User: A glutamate on a target loop is hydrogen-bonded by both backbone and side chain of my 67-residue minibinder. The target is a Veillonella aminotransferase class I/II-fold pyridoxal phosphate-dependent enzyme.

Target: MPYNLNTLSQVAAEAAFDDQAFLARTVSQNAEERVKWEALFDELGIHYYKSEANFIFFEAPDADADGLADAWLIEGYQVRRGQREGWLRLTIPMAQDGDVMRHILKQFVNK

Starting binder: SEAEKLYVQLYIWLTINAVLKAVDDNAPYLSKETIRKILDDLKRKAKKYGVKMEHAFESFAEYILGN

Co-folded model of the target and the binder:
């Protein structure tokens, strides 16, 4: 059975649309998670730089970057130290991981 | 187009993340002057395609390049 050229054109158009939709979902999901992190930082009085990217630079509570990074690492979450003492770089995680990491941060602040 | 803006936004994210990784790894070829040139190029690209990322550029410059 010969291929229908219109069918192949429709498949290619749908793939291009799916790729764009995937990219848009990636950006919007990251933005939704960023809002949750910024809201928690604001609630806890944590200093941070506002961002439109997939990361946030913030100062650990009491400048204890090592303590907070260790609390996250115990649960398998790695964050990077920046150039600034007491500061960390958060790469914004997927929502499930973000929920756990925010819970750990709340416990760290209240200990 | 909207697709081009999305691609450029993600390109900028990936480039910034690559620079951050290189800084974390103390890459010897990556001076603060080179980082500033990369940042300036990313700013021009964002402006060309209408991608709004001013806060990310400001935080990156202040955090990595310092005052």
């Amino acid at each position: 059975m010969p291929y229908n050229l219109n069918t192949l054109s429709q498949v290619a158009a749908e793939a291009a649309f799916d790729d764009q939709a995937f990219l848009a979902r990636t950006v919007s999901q990251n933005a939704e998670e960023r809002v949750k992190w910024e809201a928690l930082f604001d609630e806890l009085g944590i200093h941070y730089y506002k961002s439109e990217a997939n990361f946030i630079f913030f100062e650990a509570p009491d400048a204890d970057a090592d303590g907070l990074a260790d609390a996250w690492l115990i649960e398998g979450y790695q964050v990077r130290r920046g150039q600034r003492e007491g500061w960390l770089r958060l790469t914004i995680p997927m929502a499930q991981d973000g929920d756990v990491m925010r819970h750990i941060l709340k416990q760290f602040v209240n200990k | 187009s909207e697709a081009e803006k999305l691609y450029v936004q993600l390109y900028i994210w990936l480039t910034i993340n690559a620079v951050l990784k290189a800084v974390d790894d103390n890459a010897p070829y990556l001076s603060k002057e080179t980082i500033r040139k990369i940042l300036d190029d990313l700013k021009r690209k964002a402006k060309k395609y209408g991608v709004k990322m001013e806060h990310a550029f400001e935080s990156f410059a202040e955090y990595i390049l310092g005052n």

How do they meet?

Reply: That glutamate is the target's Glu52, held by the start of binder helix 3. Binder helix 1 runs from the target's helical Leu23 and Val27 to its strand residues Phe55 and Arg89. These structures are modeled, and every effect on binding is an estimate that no experiment has tested. Each mutant builds on the best binder so far, the template.

User: Tell me plainly whether S59A with E62K helps or harms binding.

Reply: It helps, by prediction. In helix 3, Ala59 keeps serine's contact with target Tyr49 and adds target Phe57. Lys62 trades glutamate's hydrogen bond to Tyr49 for a backbone bond to target Arg84. Neither substitution can take sole credit, and both enter the template.

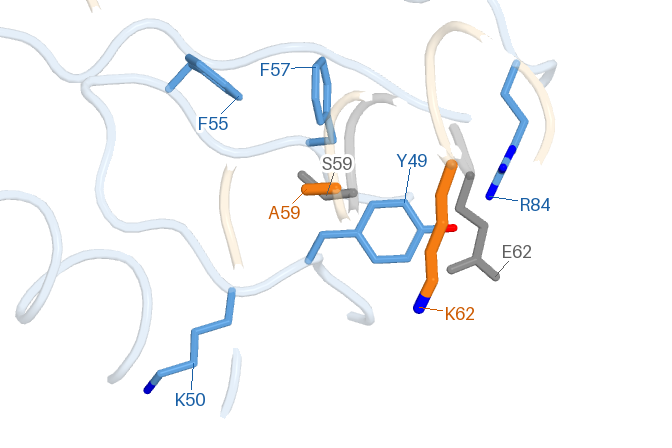
S59A and E62K near target Tyr49, Phe57 and Arg84, with old side chains gray, new ones orange and target residues blue. Throughout, dashed lines are the polar contacts of just the one model drawn; the text follows the consensus of the predictions, so the two can differ.

User: If we make W13H and V23H, do we lose affinity?

Reply: Yes, predicted affinity falls. In helix 1, Trp13 lies against target Val27, Asn30, Ala53 and Asn54 and hydrogen-bonds to the Glu52 backbone, while binder Val23 touches target Gln83. The mutant cannot be placed reliably, so its contacts are unknown.

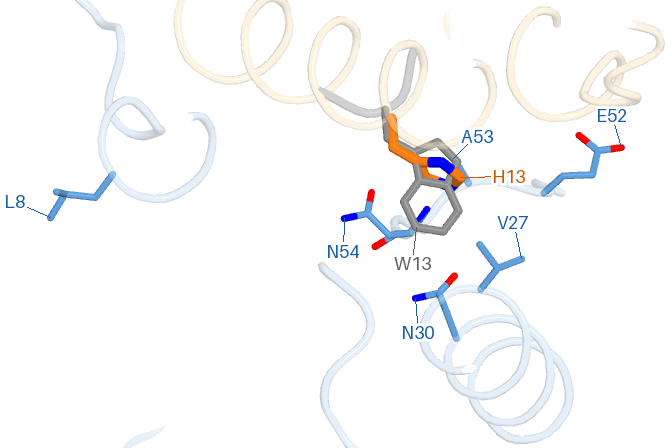
W13H near target Val27, Asn30 and Glu52.

User: I'd welcome your opinion on whether W13L with A59G pushes affinity up or down.

Reply: Neither direction, the predictions suggest. Leu13 retains only target Ala53, and Gly59 scarcely reaches target Tyr49 and Phe57. The contacts don't explain why these losses are tolerated. The template stays.

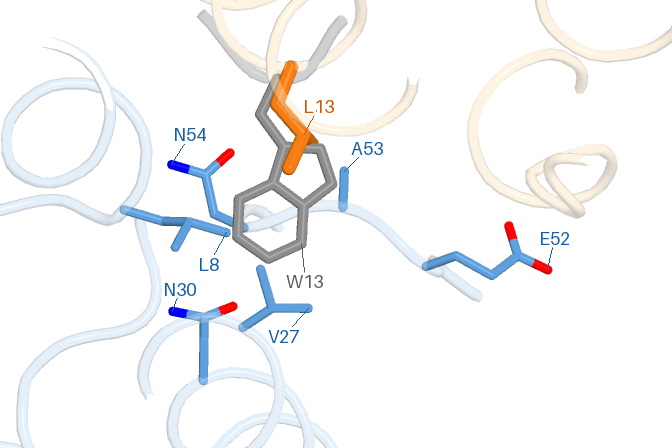
W13L near target Val27, Ala53 and Asn54.

User: Suppose someone swaps in L14F. Is that an upgrade?

Reply: No, more of a wash in the model. Leu14 in helix 1 grazes target Ser9, whereas phenylalanine rests on target Ala12. Lost contacts elsewhere, including binder Tyr7 with target Leu23, may offset that. Leucine stays.

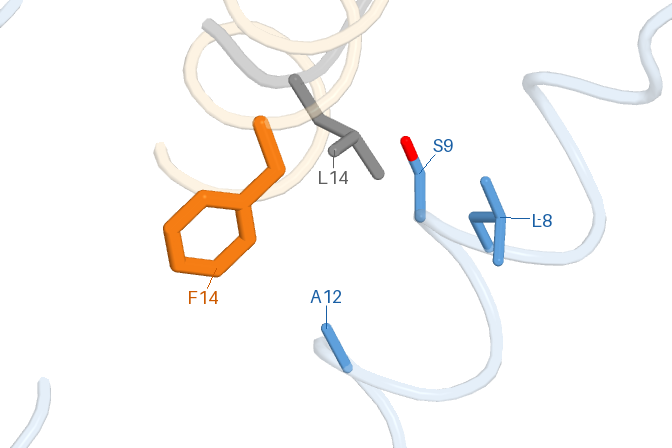
L14F near target Leu8, Ser9 and Ala12.

User: Does A56S help or harm?

Reply: It helps predicted binding. Ala56, early in helix 3, bonds to target Glu52 only through its backbone. Serine keeps that and adds hydrogen bonds to target Ser51 and Glu52 and to the backbone of Glu52 and Ala53. A small hydroxyl seems well matched to this loop's polar groups, and Ser56 joins the template.

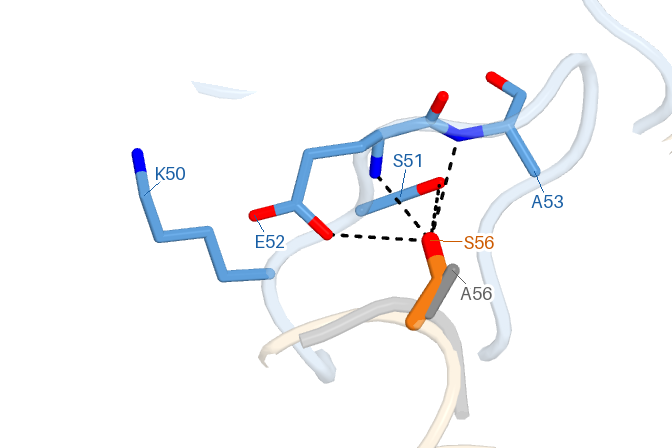
A56S near target Ser51, Glu52 and Ala53.

User: If we make L10R, do we lose affinity?

Reply: Yes, computed affinity falls sharply. Leu10 in helix 1 covers target Leu23 and Val27, but arginine keeps only Leu23. A charged group probably suits this greasy helix face poorly.

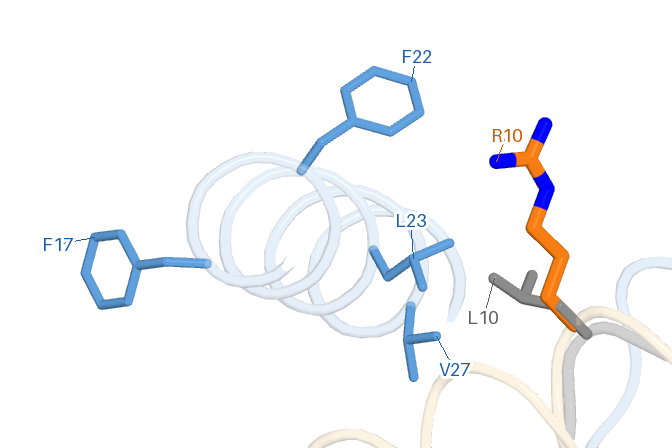
L10R near target Leu23 and Val27.

User: In your opinion, does L20Q push affinity up or down?

Reply: Far down, as modeled. Leu20, further along helix 1, contacts target Phe55, Phe57 and Arg89. Glutamine loses both rings, suggesting that a polar amide is a poor replacement for hydrocarbon there.

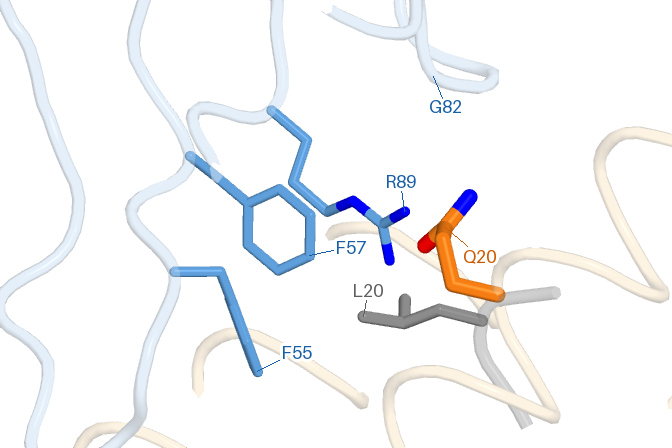
L20Q near target Phe55, Phe57 and Arg89.

User: Would swapping in I16L be an upgrade?

Reply: Yes, a large predicted upgrade. Both isomers touch target Phe55 from helix 1, so the contact changes lie elsewhere. Binder Phe60 now meets target Phe55 and Phe57, and binder Lys52 meets target Glu52, although Ser56 loses a hydrogen bond to that glutamate. Moving the side chain's branch point may let the aromatic rings settle together. The template takes Leu16.

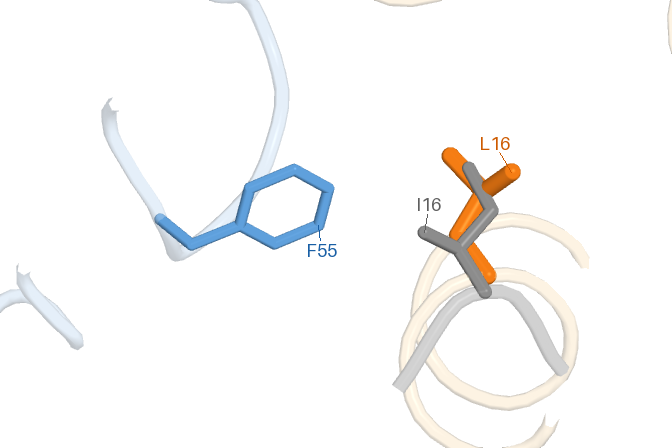
I16L beside target Phe55.

User: Tell me plainly whether W13Q helps or harms.

Reply: It harms predicted binding badly. Glutamine still touches target Ala53 and Asn54 and bonds to the latter's backbone, but gives up target Val27, Asn30 and Glu52. The indole's reach may matter in this template, though the earlier Leu13 mutant warns that size isn't the whole story.

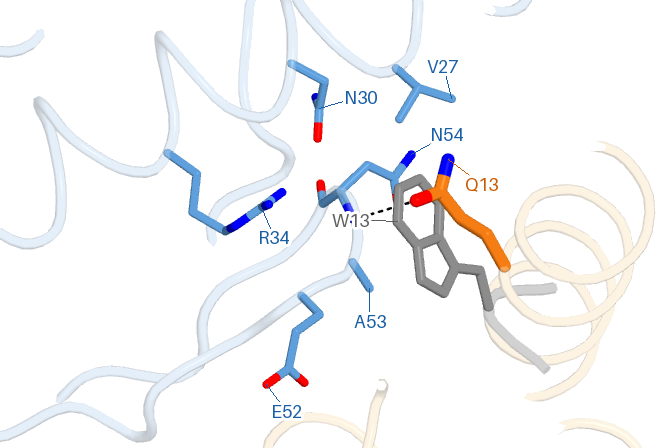
W13Q near target Val27, Asn30 and Asn54.

User: Do we lose affinity with Y7L?

Reply: No, affinity is expected to hold. Tyr7 in helix 1 lies against target Gln20 and Leu23; leucine keeps Leu23 and exchanges Gln20 for target Ala13 and Phe17. The trade looks even, and the template retains tyrosine.

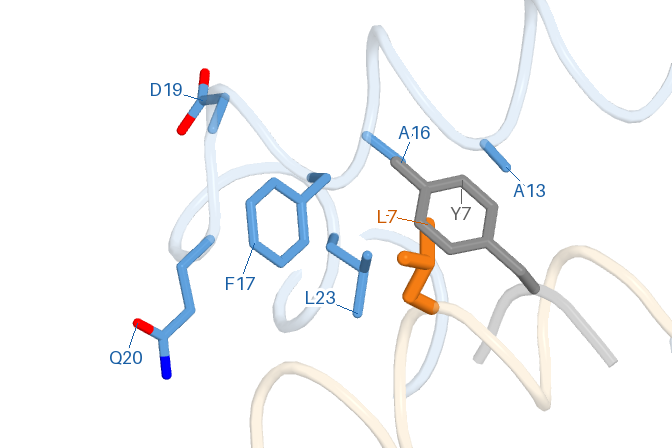
Y7L near target Ala13, Phe17, Gln20 and Leu23.

User: Which way do you think S56K pushes affinity?

Reply: Steeply down, by prediction. Ser56 hydrogen-bonds to the target loop from Ser51 to Ala53. Lysine is plausibly too long for that space, but the mutant has no trustworthy bound arrangement to confirm it.

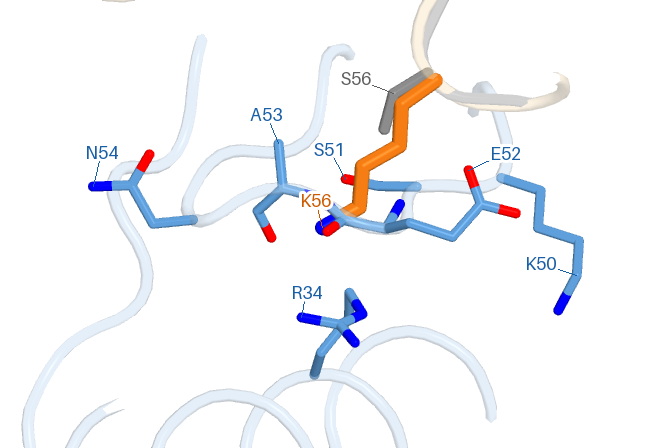
S56K, overlaid on the template's pose, near target Ser51, Glu52 and Ala53.

User: Suppose someone swaps in W13F. Is that an upgrade?

Reply: No, a large modeled downgrade. Phenylalanine keeps target Glu52, Ala53 and Asn54 but misses Val27 and Asn30, and it lacks the ring NH that bonds to the Glu52 backbone. Aromatic character alone seems insufficient.

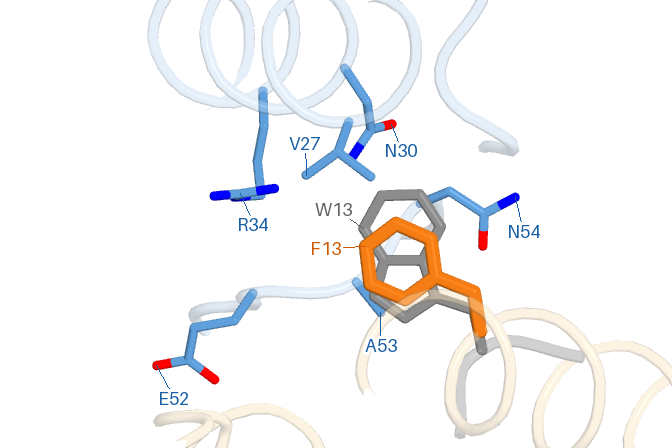
W13F near target Val27, Asn30 and Glu52.

User: Does L20Y with Y63F help or harm?

Reply: It harms computed binding. Tyr20 keeps leucine's partners. In helix 3, Phe63 loses tyrosine's hydrogen bond to the target Gln83 backbone and its packing against Gly82 and Gln83. Binder Lys21 also comes near the like-charged target Arg80. Either substitution could be responsible.

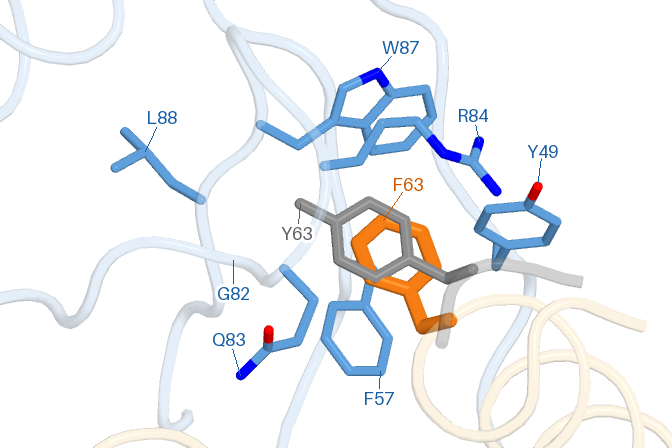
Y63F near target Phe57, Gly82, Gln83 and Trp87.

User: If we make H55N and S56A, do we lose affinity?

Reply: Yes, predicted affinity falls. Asn55 preserves histidine's contacts with target Lys50 and Glu52, while Ala56 forfeits the hydroxyl's bonds to that loop. Given the earlier A56S result, losing serine is the likelier cause, though H55N isn't tested alone.

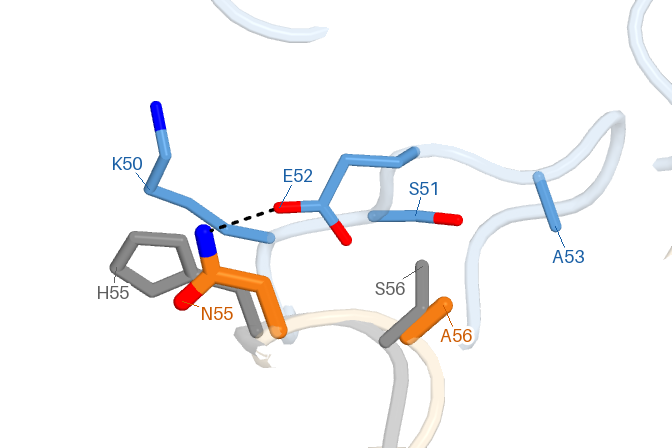
H55N and S56A near target Lys50, Ser51 and Glu52.

User: I'd welcome your view on A59S with K62E: up or down?

Reply: Down, in the model. These restored starting residues still touch target Tyr49, and Glu62 keeps the backbone bond to target Arg84, so their own contacts don't explain the drop. Binder Trp13 and Lys52 lose packing against target Glu52, hinting at an indirect effect.

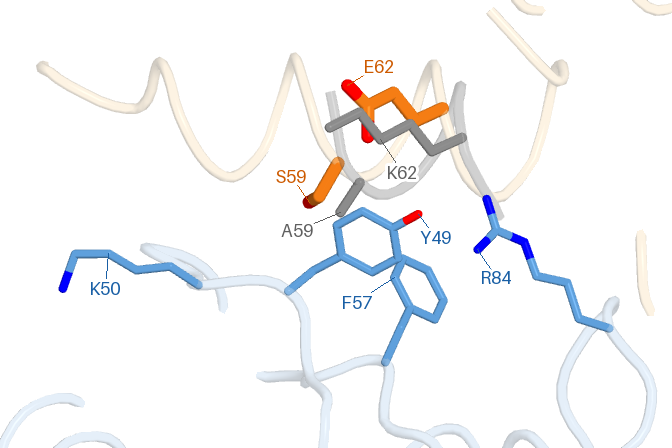
A59S and K62E near target Tyr49, Phe57 and Arg84.

User: Would K52N be an upgrade?

Reply: No, a predicted wash. Lys52, in a binder loop, forms a salt bridge with target Glu52, which asparagine only brushes. Binder Ser56 regains a hydrogen bond to that glutamate, perhaps compensating. Lysine stays.

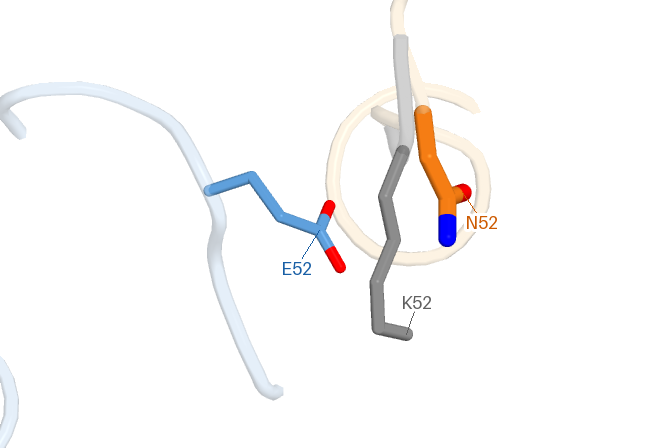
K52N beside target Glu52.

User: Which design comes out best?

Reply: The template carrying I16L, A56S, S59A and E62K, which is predicted to bind far better than the start.

Final binder: SEAEKLYVQLYIWLTLNAVLKAVDDNAPYLSKETIRKILDDLKRKAKKYGVKMEHSFEAFAKYILGN

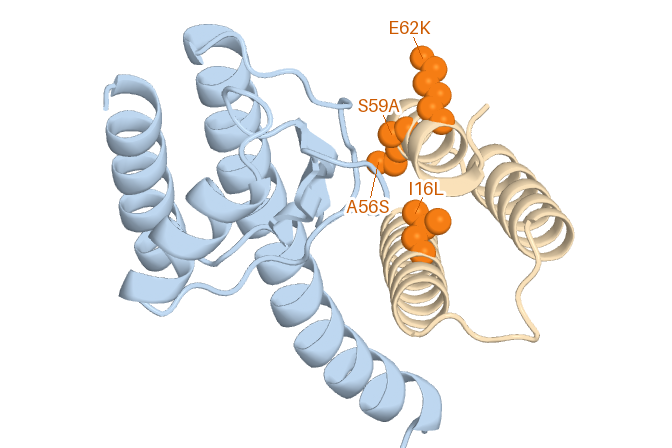
The final complex, with the target pale blue, the binder pale orange and the I16L, A56S, S59A and E62K side chains as orange spheres.

User: What does this target want from a binder?

Reply: Along helix 1, the predictions favor nonpolar side chains on nonpolar patches: Leu10 on target Leu23 and Val27, Leu16 rather than isoleucine on target Phe55, and Leu20 across Phe55 and Phe57. Binder Trp13 is the best-supported choice for spanning the target's helix and its Glu52 loop, although leucine is tolerated alongside Gly59 in an earlier template.

In helix 3, they favor a small hydrogen-bonding Ser56 against that loop, and Ala59 with Lys62 beside target Tyr49. Keeping binder Tyr63 for its bond to target Gln83 looks prudent, on less direct evidence. Binder positions 7, 14 and 52 allow some latitude.

The predictions argue most strongly against arginine at binder position 10, glutamine at 20, glutamine or phenylalanine at 13, and lysine at 56.